Engineer: The target is a bacterial YgiT-type zinc finger domain-containing protein: MKCVVCNSSNIELKSVEEEIRSDKDILLIPLEVFVCLSCGERYYDRKTMKKIEEMRSKLKKHDLKVEEVGKVLREHTA

The starting nanobody, numbered sequentially along its chain, is: QVQLQESGGGLVQAGGSLRLSCAASGTSDNFLGMGWYRQAPGKEREFVAAIMITDRTYYADSVKGRFTISRDNAKNTVYLQMNSLKPEDTAVYYCAVMVFDIRRRKSIEYWGQGTQVTVSS

Modelled complex:
Amino acid sequence: MKCVVCNSSNIELKSVEEEIRSDKDILLIPLEVFVCLSCGERYYDRKTMKKIEEMRSKLKKHDLKVEEVGKVLREHTA
Amino acid sequence: QVQLQESGGGLVQAGGSLRLSCAASGTSDNFLGMGWYRQAPGKEREFVAAIMITDRTYYADSVKGRFTISRDNAKNTVYLQMNSLKPEDTAVYYCAVMVFDIRRRKSIEYWGQGTQVTVSS
């Protein structure tokens, strides 16, 4: 398959962090997805989409054991 | 394994509309999406539109604003609504199913037999 964005054939399996948002929470999950190395477009299969939707549901229900990985900072300039 | 059934082609006057359908069976968990390609006589097959499992859509520049791809929520069926048709849209239109084999790190495309769209002036 050629990339539907840039027509490159350079599509490879890569490990990425997928960001899932629910209300005020941001969940990062590791995924293996195909990525066009020329333009960065990500390609998801049905199995990966099922996992993303499952994790979003668990995040919504607060049914996850998670590790905090950093802080979100807000600047007060006014 | 994967089987494709296209329908909806035909003869139409310029400015008219057609709706193509493609039903896929035998798809698996490595399904990525579905799309449409076309081939006019003496030309190479070219990309027209795609819709991925994410519901993200993609269009060739030549059809943007005139063609709309969609899919049935619960089924592996895609539709191509073709409006404001031009004689240069005359081609055989092929449905494709896009699948990645993660273990083999290669893409597989399954093609339909094609449906003729003819736009007369």

Analyst: All structures and outcomes here are computed, and none has been checked by experiment.

Engineer: The first trial puts E109W in the binder's CDR3. How does it compare with the start, our reference?

Analyst: It underperforms badly in silico. E109 lies against target M1, whereas the tryptophan variant has no reliable pose. A large ring may not suit that spot.

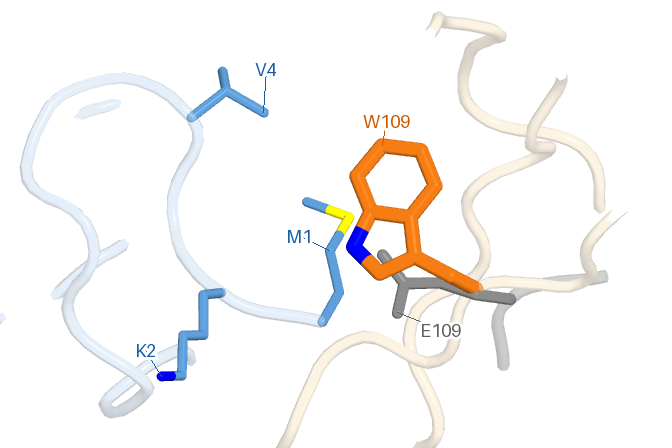
E109W overlaid on the reference pose near target M1, K2 and V4, with the old side chain gray, the new one orange and target residues blue. These views use one predicted model apiece and draw its polar contacts as dashes; the text follows the consensus of the predictions, so the two can differ.

Engineer: What about D29L in CDR1 with F100W in CDR3?

Analyst: The pair underperforms. D29 forms a salt bridge with target K50, which leucine cannot do, and F100 rests on target I11 and F34. The variant's placement is uncertain, and either replacement could be responsible.

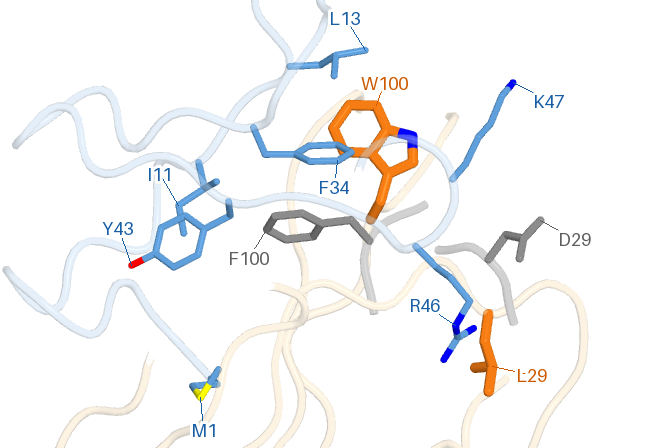
D29L and F100W with target I11, F34, R46 and K47.

Engineer: And S28Y with N30H, both in CDR1?

Analyst: They fall far below the reference. The backbone of S28 hydrogen-bonds to target R46, and N30 grazes target D45. Larger rings might disturb this loop, but no dependable pose emerges to show it.

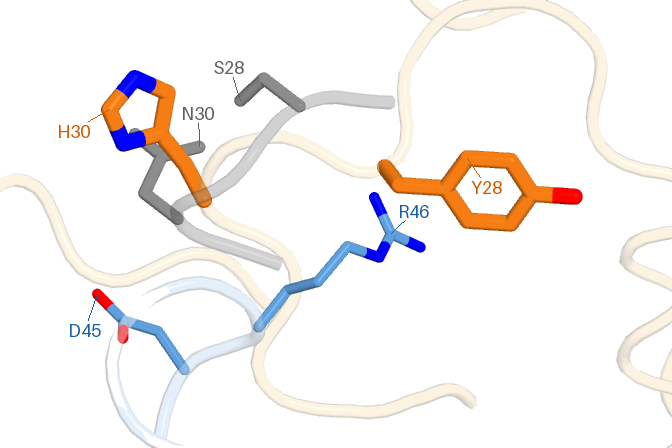
S28Y and N30H overlaid on the reference pose near target D45 and R46.

Engineer: Next is I53P in CDR2 with R105L in CDR3.

Analyst: This underperforms heavily, with no settled pose. I53 packs against target Y44, D45 and M49, and R105 against target L13. Proline restricts the backbone and leucine removes a charge, but their effects cannot be separated.

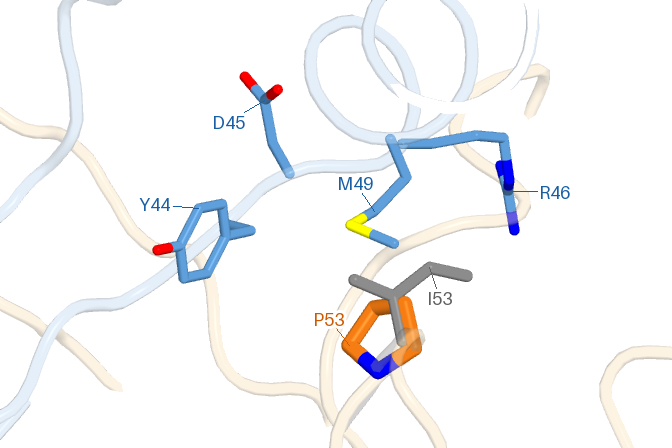
I53P overlaid on the reference pose near target Y44, D45, R46 and M49.

Engineer: What does I53V do alone?

Analyst: It outperforms in silico and becomes the reference. Valine keeps the contacts with target Y44, D45 and M49 and adds R46. Being shorter but still branched and hydrophobic, it may nestle more easily against the helix there.

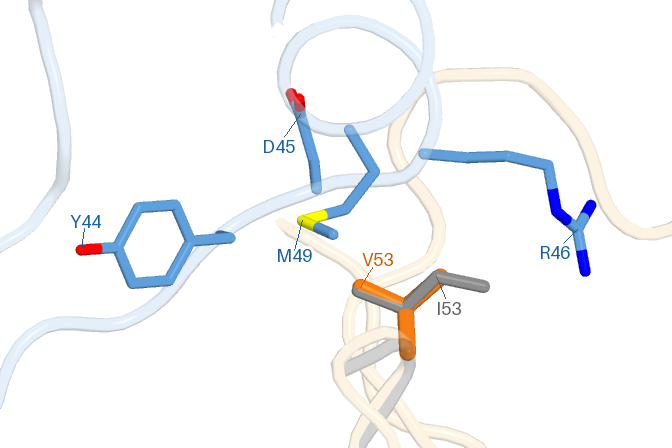
I53V with target Y44, D45, R46 and M49.

Engineer: Building on that, what of N30T in CDR1 and S107H in CDR3?

Analyst: They underperform by a wide margin, and the pose is unresolved. N30 only brushes target D45, while S107 touches target M1 and hydrogen-bonds to its backbone. Histidine may be too bulky there, though threonine could also contribute.

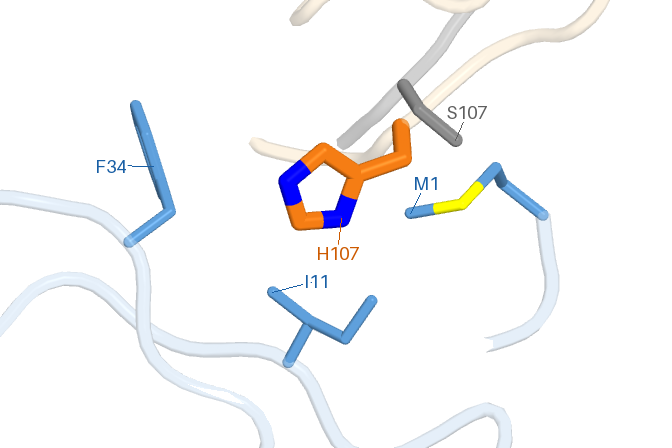
S107H with target M1, I11 and F34.

Engineer: How do T54A in CDR2 and F100A in CDR3 fare?

Analyst: Together they outperform, and both carry forward. T54 packs on target Y44 and M49, while alanine just skims M49. A100 still meets target F34. Elsewhere, binder Y37 and M52 gain contact with target M1, and Y37 hydrogen-bonds to the backbone of target K2, while binder T27 and D29 lose hydrogen bonds around target R46 and K47. The smaller side chains may let the binder reseat toward the target's N-terminus.

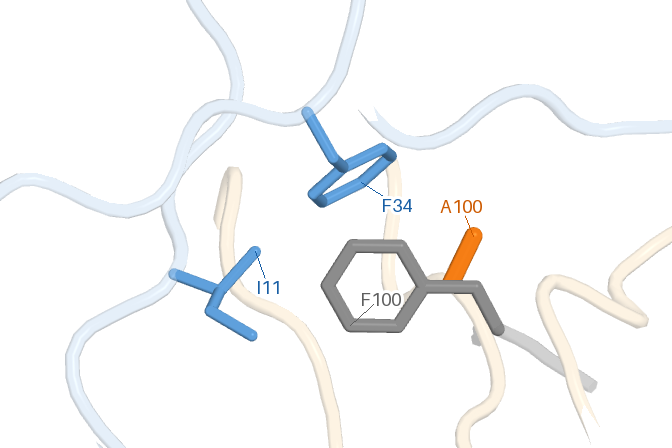
F100A with target I11 and F34.

Engineer: Then A100W with D101M, neighbors in CDR3?

Analyst: The result is far worse, with no trustworthy pose. A100 sits against target F34, which D101 hardly reaches. Both variants with W100 underperform, hinting at too much bulk, but each carries another replacement.

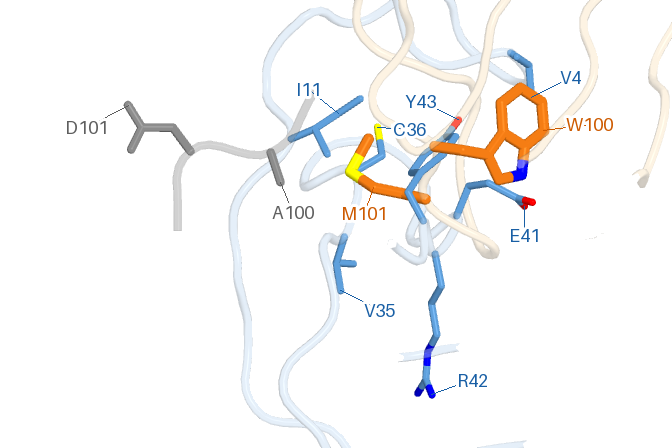
A100W and D101M overlaid on the reference pose near target C36, E41, R42 and Y43.

Engineer: What about I102L, also in CDR3?

Analyst: It performs about the same, so the reference stays. Isoleucine touches target L13 and F34, and leucine keeps only L13. This hydrophobic patch seems to accept either shape.

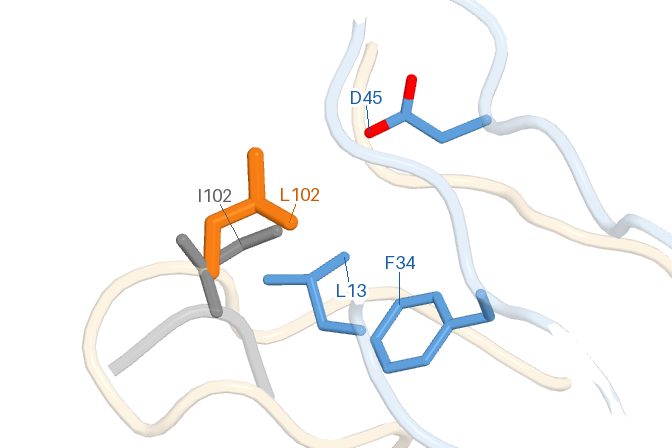
I102L with target L13, F34 and D45.

Engineer: And F31Y in CDR1 with S107A in CDR3?

Analyst: They are roughly level with the reference and are not kept. F31 leans on target R46, while tyrosine only grazes Y44, D45 and R46. S107 now pairs backbone to backbone with target I11. Alanine preserves that pairing and the packing but loses the side-chain hydrogen bond, suggesting the hydroxyl is dispensable.

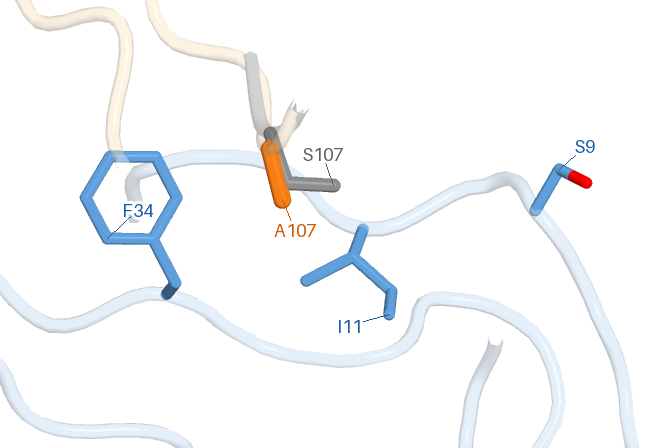
S107A with target S9, I11 and F34.

Engineer: What happens with F31G?

Analyst: Little changes in silico, and the reference holds. Glycine gives up the packing on target R46, skimming Y44 and D45 instead, and binder I102 loses target L13. The ring at position 31 appears to contribute little.

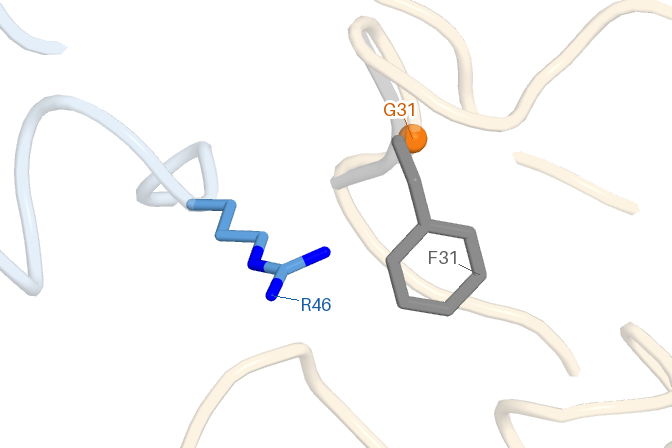
F31G with target R46.

Engineer: How about K106W in CDR3?

Analyst: It underperforms. Lysine lightly touches target I11, E12 and F34, whereas tryptophan packs on M1, I11, F34 and Y43, and the pose shifts. The CDR1 hydrogen bonds to target R46 and K47 return, but binder Y37 and M52 lose their hold on the N-terminus. That reverses the earlier exchange, suggesting the N-terminal contacts matter more.

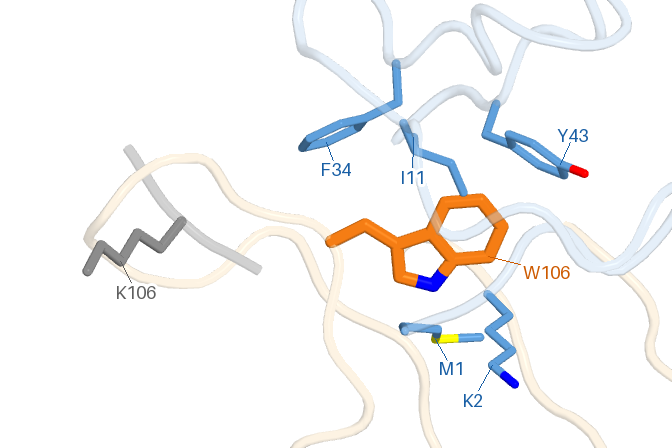
K106W with target M1, K2, I11, F34 and Y43, the old binder overlaid on the new pose.

Engineer: Now F31P in CDR1 together with I102L in CDR3?

Analyst: This combination outperforms and becomes the reference. Proline keeps the contact with target R46, and L102 touches target F34 but not L13. Binder N30 gains packing and a hydrogen bond with target D45, and binder R71 no longer sits near the like-charged target R46, although binder V53 loses target D45 and M49. Since I102L alone is neutral, proline may help by shaping CDR1, possibly in concert with leucine.

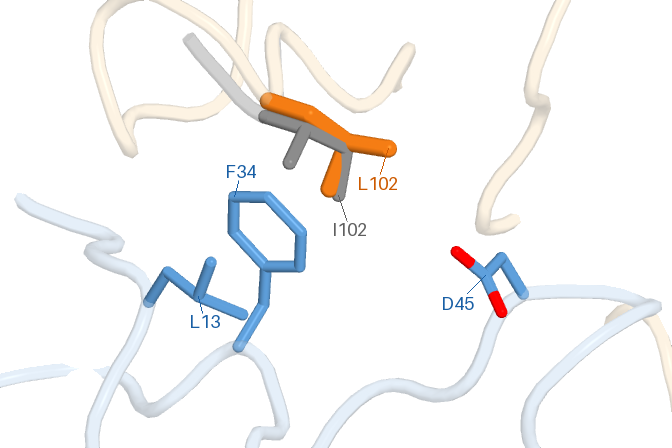
I102L with target L13, F34 and D45.

Engineer: What of G35E in CDR1 with A96T in CDR3?

Analyst: They underperform sharply. G35 grazes target M1 and A96 packs on it, whereas glutamate only brushes target V4 and threonine makes no lasting contact. Binder Y37 loses target M1 and K2, and N30 loses its hydrogen bond to target D45. Larger, polar side chains plausibly crowd the methionine's niche.

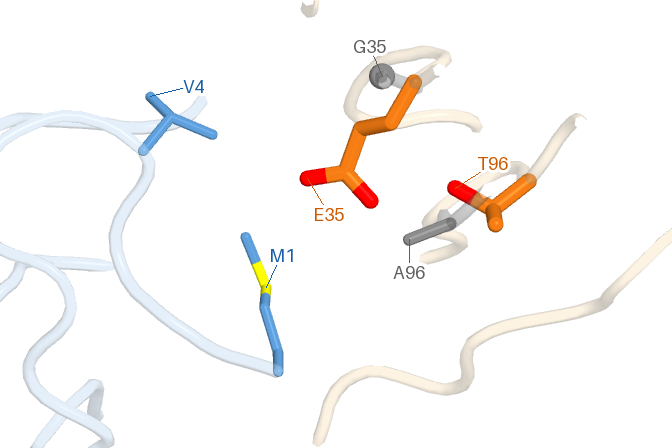
G35E and A96T with target M1 and V4.

Engineer: And M52W in CDR2?

Analyst: It does much worse than the reference. Tryptophan retains methionine's contacts with target M1 and Y43 and adds V4. Binder V53 gains packing too, but N30 loses target D45 and A54 loses target M49. The rigid ring may displace its neighbors where flexible methionine adapts.

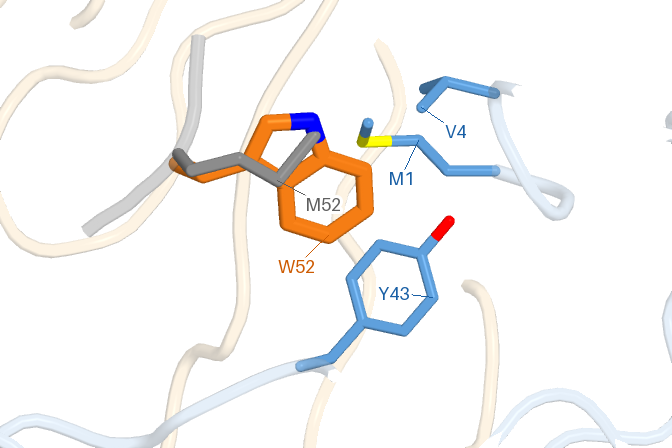
M52W with target M1, V4 and Y43.

Engineer: What about L32P with G33H in CDR1?

Analyst: They underperform severely, leaving no credible pose. L32 packs across target F34, Y43, Y44 and D45, and G33 lies just beside target M1. Proline could dismantle that packing, or histidine could crowd M1.

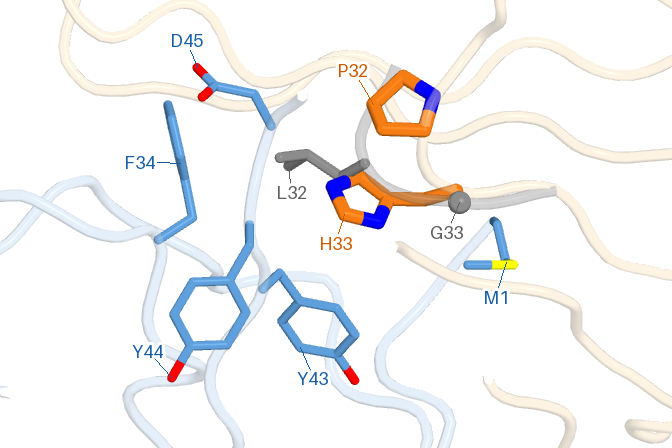
L32P and G33H overlaid on the reference pose near target M1, F34, Y43, Y44 and D45.

Engineer: Which design is best overall?

Analyst: The one carrying F31P, I53V, T54A, F100A and I102L. It far outperforms the start in silico, with a moderately confident predicted interface: QVQLQESGGGLVQAGGSLRLSCAASGTSDNPLGMGWYRQAPGKEREFVAAIMVADRTYYADSVKGRFTISRDNAKNTVYLQMNSLKPEDTAVYYCAVMVADLRRRKSIEYWGQGTQVTVSS

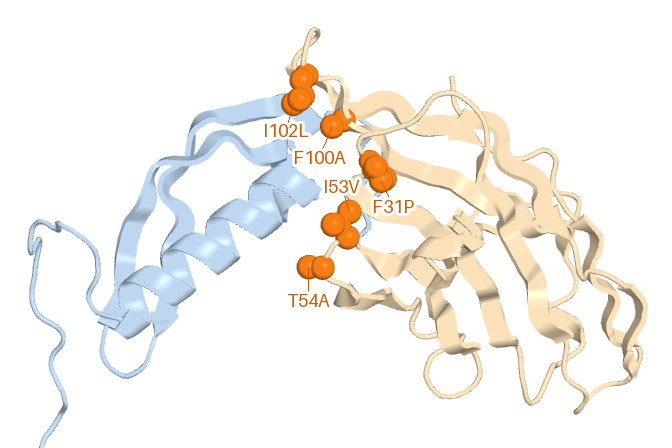
The final complex, with the target pale blue, the binder pale orange and side chains that differ from the start as orange spheres.

Engineer: So what does this target want from a binder?

Analyst: The predictions favor a snug, largely hydrophobic niche for target M1, lined by binder Y37, A50, M52, A96 and M98, with G33 and G35 left small. Binder L32, A100 and L102 cover target F34, and L32 also reaches Y43. CDR3 pairs its backbone with target M1, I11 and L13 through V97, S107 and R105, and serine or alanine suits position 107.

Polar contacts complete the modelled interface: binder N30 with target D45, Y58 with target E41, and salt bridges from R105 to target E32 and from E109 to target K2. Near target R46 and M49, the predictions favor compact binder residues, namely P31, V53 and A54.

Above all, they disfavor added bulk. Tryptophan at binder position 52, 106 or 109 underperforms on its own, even where it touches more of the target, as do paired replacements that enlarge the residues around target M1.